Nanobody variants against the divalent-cation tolerance protein CutA

The nanobody covered a patch of CutA, from Nitrobacteraceae, where strands presented aromatic rings next to acidic side chains, with a loop running alongside. All structures and outcomes described here came from computation, and none was measured.

Target sequence: MDQGEACVVMVTAPNKEEAERLAVATLEARLAACVQIQAITSHYWWDGKITSDAEQLLLFKTLPTKFAALRDLITSLHSYDTPEIIQLPVTAGAEKYLGWIRRETGA

Starting nanobody: QWQLVESGGGLVQAGGSLRLSCTASGFTFDLYRMGWYRQTAGNEREWVAFIYGVGIPDYADSVKGRFTISRDNAKNTVYLQMNSLKPEDTAVYYCAANYKIHRREYEYWGQGTPVTVSS

A model of the two together, with the target as the first chain:
């Protein structure tokens, strides 16, 4: 059973407008099959203090073979200098859904 | 303690060239987006160009094709090569460094180097 052909890419954006711009651009380029956007609160160290900010989390359903192009497009459009762009492997999934990811990204 | 030091400004005739330099210290230079801004008397600072840590540049429309920004991460230095200078390029040029991760940003400014382009 081939369970390793898909991945989820996590990206964080500062606001909904940028998150939607990233989602649309990457879908139009066929670099993802689906982009889910979720409001989050991020906690992290900044300037010697633990800081809290509202952000948007994007989950891209895509293929590992698309990651480099996806990363490059997101980087070109992102307002952060060091954007969160990380890949998580899909180790298992419902085959119809995994097949849909492959079809929508032109695999 | 961070520092940005500009140099290379001066007087030049229209059509001429100048190269500005900005040397940085006190922060991890290759993480920062470096940029040049300019300001004439009584006006707000105007963006000219910036260059990301990985070397990708971007330019204001008014300078595209005439100015080139570059960086040398080993020397902690950013450059602005200004060609085909026009009298409207006359300004004080400021070096800037920005680092934005998540919604937080450090922003540092140099003291400026004056450029005068005579007609």
């Amino acid at each position: 059973m081939d369970q390793g052909e898909a991945c989820v890419v996590m990206v964080t954006a500062p606001n909904k407008e940028e998150a939607e711009r990233l989602a649309v651009a990457t879908l139009e380029a066929r670099l993802a099959a689906c982009v889910q956007i979720q409001a989050i609160t991020s906690h992290y160290w900044w300037d010697g203090k633990i800081t809290s900010d509202a952000e948007q989390l994007l989950l891209f359903k895509t293929l590992p073979t698309k990651f480099a192009a996806l990363r490059d497009l997101i980087t070109s459009l992102h307002s952060y200098d060091t954007p969160e762009i990380i890949q998580l492997p899909v180790t298992a999934g419902a085959e119809k859904y995994l097949g849909w990811i492959r079809r929508e990204t032109g695999a | 303690q961070w520092q940005l030091v500009e140099s290379g400004g001066g007087l030049v005739q229209a059509g001429g060239s100048l190269r500005l330099s900005c040397t940085a210290s006190g922060f991890t230079f290759d993480l920062y987006r470096m940029g040049w801004y300019r300001q004439t008397a009584g006006n707000e600072r105007e963006w000219v160009a910036f260059i990301y840590g990985v070397g990708i540049p971007d330019y204001a429309d008014s300078v595209k094709g005439r100015f080139t920004i570059s960086r040398d991460n080993a020397k902690n230095t950013v450059y602005l090569q200004m060609n085909s200078l026009k009298p409207e390029d006359t300004a004080v040029y400021y070096c800037a460094a920005n680092y934005k991760i998540h919604r937080r940003e450090y922003e540092y400014w140099g003291q400026g180097t004056p450029v005068t382009v005579s007609s």

Residues were numbered sequentially along each chain, without an antibody scheme. The start met the target through its CDR3 loop and served as the initial reference, the best design so far, from which each candidate was made and against which it was compared.

The first candidate carried the substitutions H102D and R104L. Binder H102 had rested against target Y44 and hydrogen-bonded to target E55, while binder R104 had lain across target Y44, W46 and T51 and formed a salt bridge with D53. It ranked worse, and no reliable bound structure emerged. Aspartate may have been repelled by target E55, though the two effects could not be separated.

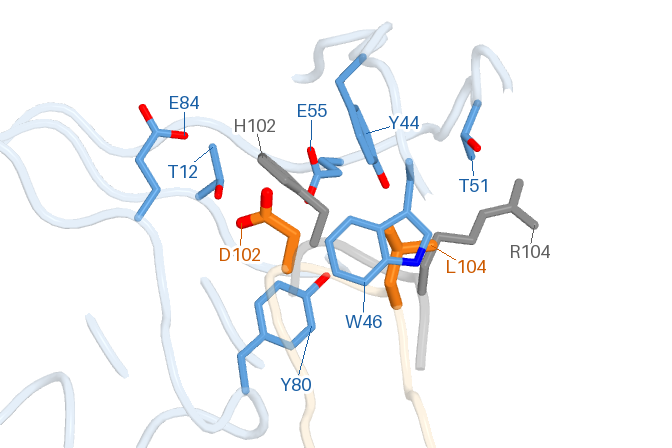
H102D and R104L near target Y44, W46 and E55, with old side chains gray, new ones orange and target residues blue. Here and below, any dashes link polar atoms that lie close in one sampled model; the text counts only contacts that most of the models share.

H102W and E105Y replaced the same histidine and a glutamate that had only grazed target W46. This pair ranked worse, and its placement was uncertain. Tryptophan was perhaps too bulky for the space beside target Y44 and E55.

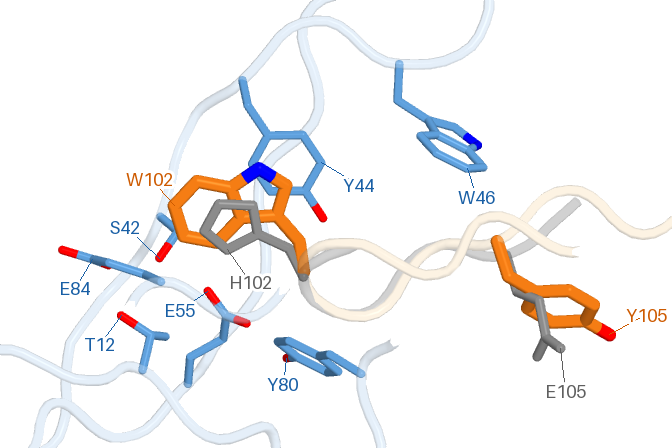
H102W and E105Y with target Y44, W46 and E55.

R103Y was combined with E105W. Binder R103 had leaned on target P14, D53 and E55 and hydrogen-bonded to the backbone of target A54. The candidate ranked worse, with no dependable contacts to inspect. Removing a positive charge from this acidic patch was a plausible cost.

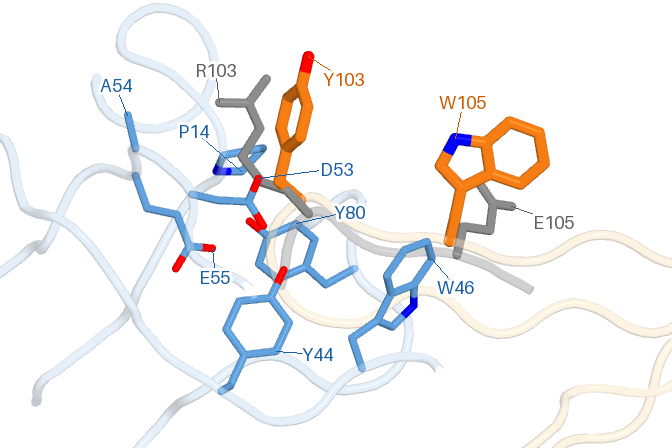
R103Y and E105W with target P14, W46, D53 and E55.

Next came K100N and R104H. Binder K100 had lain against target Y80, its backbone hydrogen-bonded to target D81 and T82, while R104 had supplied the bridge to target D53. The result ranked worse and could not be placed with confidence. The shorter side chains may have covered the target's aromatic rings less well.

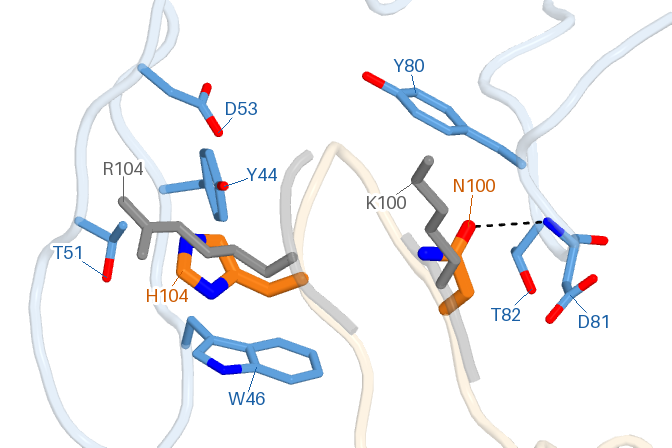
K100N and R104H with target Y44, W46, D53 and Y80.

R103G and R104Y exchanged both arginines beside target D53. The candidate ranked worse and gave no trustworthy complex, leaving the start as the reference. Lost positive charge and the flexibility of glycine could each have contributed.

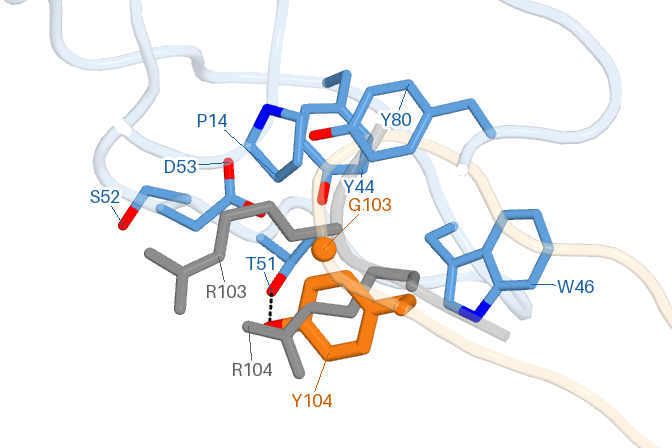
R103G and R104Y with target P14, Y44, W46 and D53.

I101F and R103K changed an isoleucine touching target W46 and T82 and the arginine beside target P14, D53 and E55. This candidate ranked far better and became the reference. Binder F101 kept the isoleucine's partners and also reached target Y44, while K103 reproduced the arginine's contacts. A fuller fit against the aromatic patch was the likely reason, although phenylalanine was not tested alone.

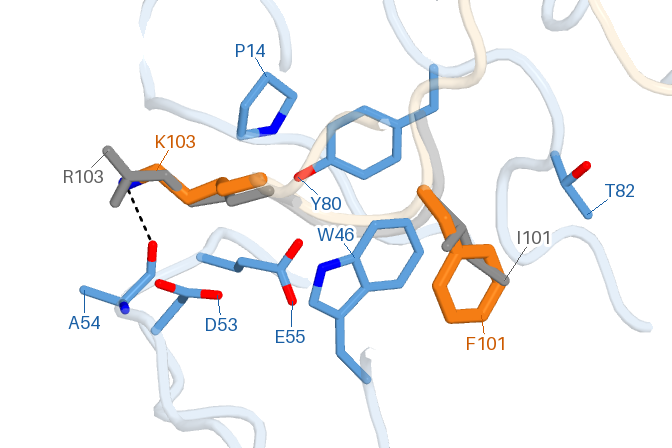
I101F and R103K with target P14, W46, E55 and T82.

K103R restored the arginine at the acidic patch, and Y106R replaced a tyrosine that had contacted target W46 and hydrogen-bonded to D47. The ranking was about the same, so neither was kept. Binder R103 added a hydrogen bond from its backbone to target Y80, and R106 stayed on target W46 while forming a salt bridge with D47. One polar contact with that aspartate apparently served as well as another.

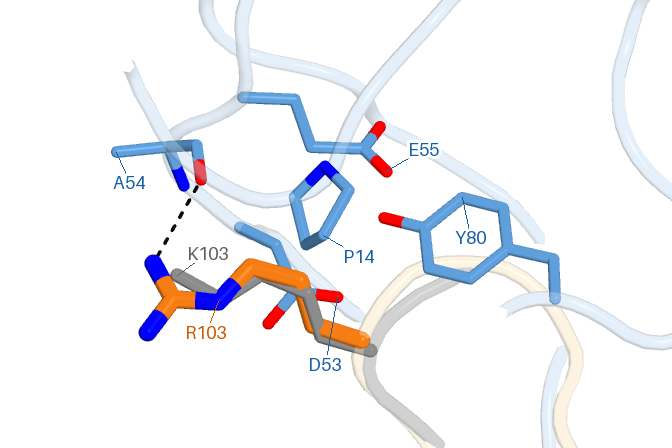
K103R with target P14, D53, E55 and Y80.

K100M and F101V altered the lysine on target Y80 and the ring spanning target Y44, W46 and T82. The candidate ranked far worse, with its binding geometry unresolved. Valine was probably too small to span that surface, and methionine removed a charge near target D81.

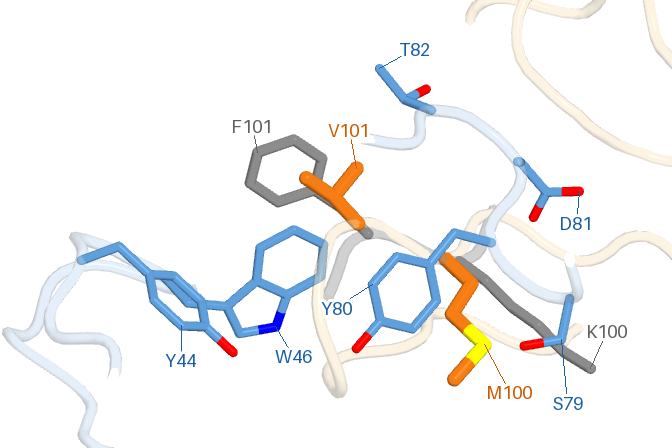
K100M and F101V with target Y44, W46, Y80 and T82.

R104E reversed the charge facing target D53, while Y106K replaced the tyrosine at target W46 and D47. The pair ranked roughly level with the reference, which was retained. Binder E104 still lay on target Y44 and W46, despite the like charge of D53 nearby, and K106 formed a salt bridge with target D47. Either the original bridge mattered little or the new one compensated.

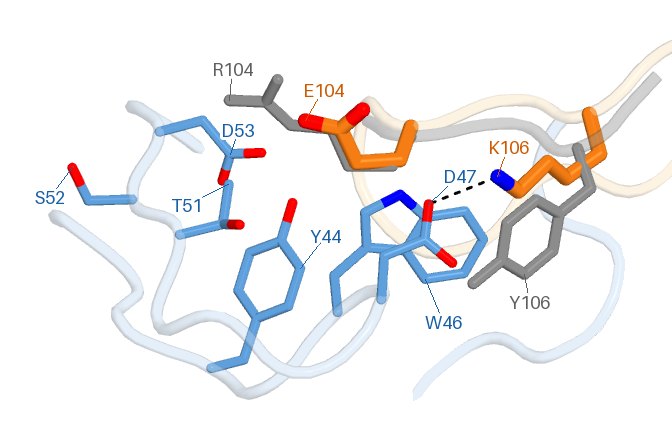
R104E and Y106K with target Y44, W46, D47 and D53.

K100R and R104K swapped the basic residues lying on target Y80 and on target Y44, W46 and T51, respectively. This ranked far worse and produced no credible bound arrangement. Since charge was preserved, side-chain shape seemed to matter, possibly at binder position 100, given that 104 had accepted glutamate.

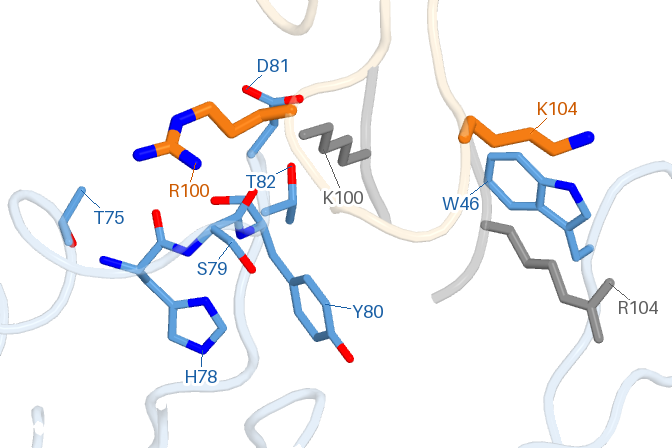
K100R and R104K laid onto the earlier design's pose, with target W46, Y80 and D81.

Y52L changed a CDR2 tyrosine that skimmed target D81, and Y99W a CDR3 tyrosine that sat against target W46, D81 and T82, hydrogen-bonding to the threonine. The ranking hardly moved, and the reference stayed. Binder W99 preserved those contacts and L52 only brushed target T75 and D81, suggesting that either large aromatic suited position 99.

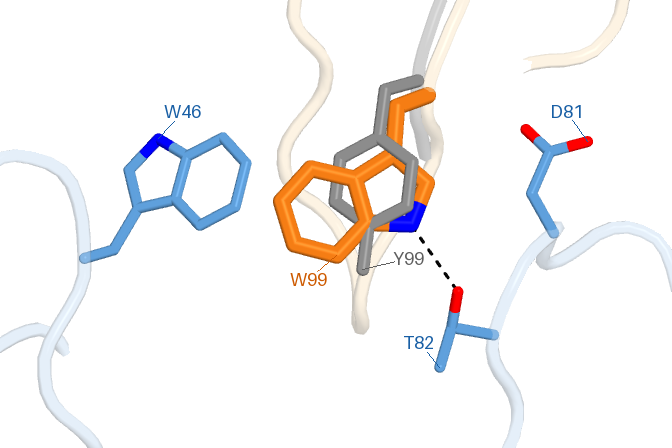
Y99W with target W46, D81 and T82.

Y52K replaced that same peripheral tyrosine, together with K103R at the acidic patch. The candidate ranked better, and both substitutions were carried forward. Binder K52 hydrogen-bonded to the backbone of target T75, S76 and H78, while position 103 kept its contacts. Elsewhere, binder R33 gained a hydrogen bond to the backbone of target S79, and binder I56 settled against target S76. Lysine plausibly suited the carbonyls exposed at the end of the target helix, extending the interface beyond CDR3.

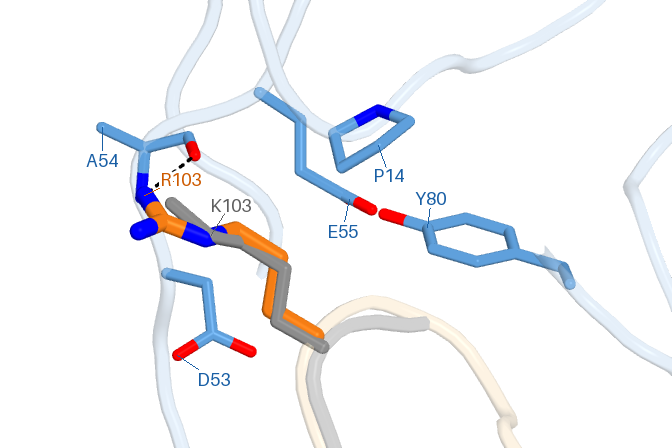
K103R with target P14, D53, A54 and E55.

Y99R and Y106L replaced tyrosines that both touched target W46 and hydrogen-bonded to target T82 and D47, respectively. Together they ranked worse. Binder R99 made only glancing contact with target D81 and T82, and L106 kept target W46 but lost the bond to D47. These losses apparently outweighed a new hydrogen bond from binder R104 to target Y44.

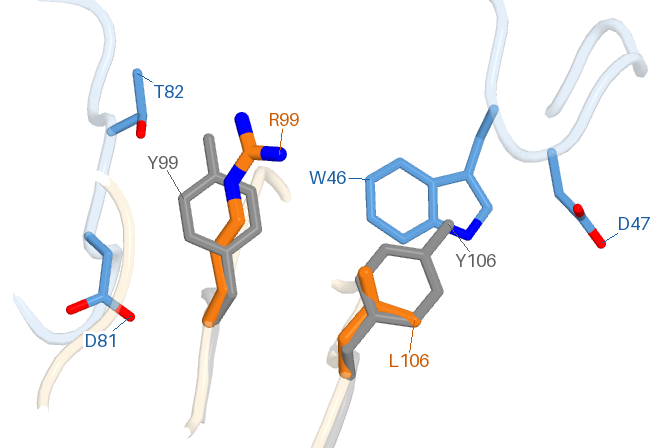
Y99R and Y106L with target W46, D47, D81 and T82.

R33G removed a CDR1 side chain that had bonded to the backbone of target S79 and paired with the charge of target D81, while H102N changed the histidine at target Y44 and E55. The candidate ranked far worse and had no reliable placement. Losing polar anchors in separate parts of the site could have explained the drop.

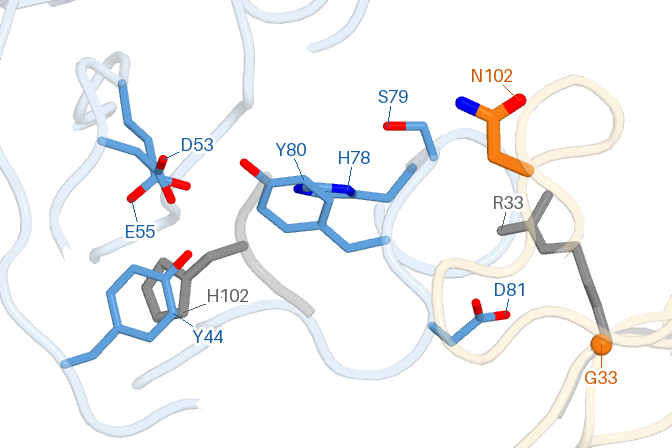
R33G and H102N laid onto the earlier design's pose, with target Y44, E55, S79 and D81.

V54I enlarged a residue in faint contact with target T75, and Y106G removed the ring at target W46 and D47. This combination ranked far worse. Binder I54 found no stable partner, and G106 scarcely reached target W46. The hydrogen bonds from binder R33 to target S79 and from binder K52 to target T75 also disappeared, suggesting a wider shift in how the nanobody sat.

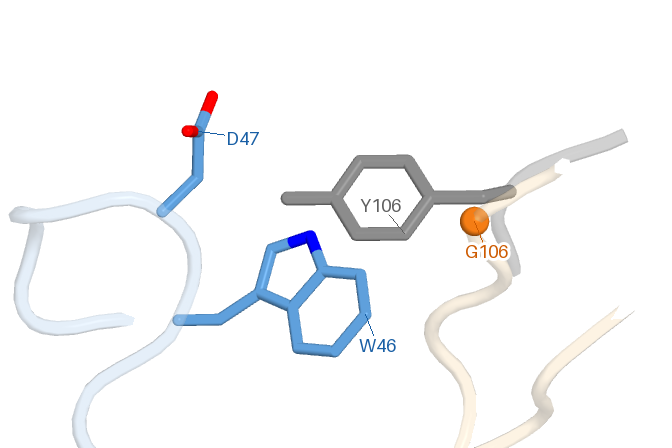
Y106G with target W46 and D47.

N98L replaced an asparagine at the fringe of target D81, and R103K changed the arginine on target P14, D53 and E55. The candidate ranked better and became the reference. Binder L98 remained marginal, K103 added a hydrogen bond to the backbone of target P14, and K100 no longer rested on target Y80. The new bond may have helped, but the contacts did not clearly explain the gain.

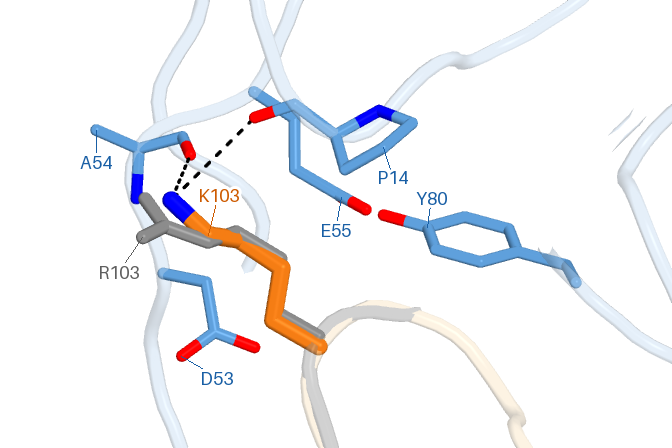
R103K with target P14, D53, A54 and E55.

That candidate was the best overall, carrying Y52K, N98L, I101F and R103K. It ranked far better than the start, and its interface was predicted with moderate confidence.

Final nanobody: QWQLVESGGGLVQAGGSLRLSCTASGFTFDLYRMGWYRQTAGNEREWVAFIKGVGIPDYADSVKGRFTISRDNAKNTVYLQMNSLKPEDTAVYYCAALYKFHKREYEYWGQGTPVTVSS

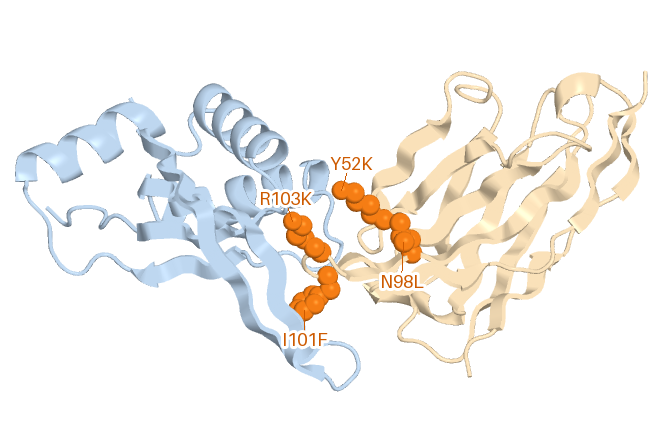
The whole final complex, with the target pale blue, the binder pale orange and side chains that differ from the start as orange spheres.

Overall, the predictions favored a CDR3 that covered target Y44, W46 and T82 with large rings: phenylalanine at binder position 101 and tyrosine or tryptophan at 99. They favored histidine at 102 and a basic residue at 103 against target E55, and at 106 a side chain able to reach target W46 and bond to D47, as tyrosine, arginine and lysine did. Along the target's helix end and loop, from T75 to D81, the preferred binder residues were K52, R33 and K100, the last bonding through its backbone. Binder position 104 lay on the target's aromatic patch, but its positive charge was dispensable alongside Y106K. Because substitutions came in pairs, these preferences remained inferences. The changes the predictions argued against were replacing binder R33, K100 or H102, removing the charge at 103, putting arginine at 99, and using small or aliphatic side chains at 101 or 106.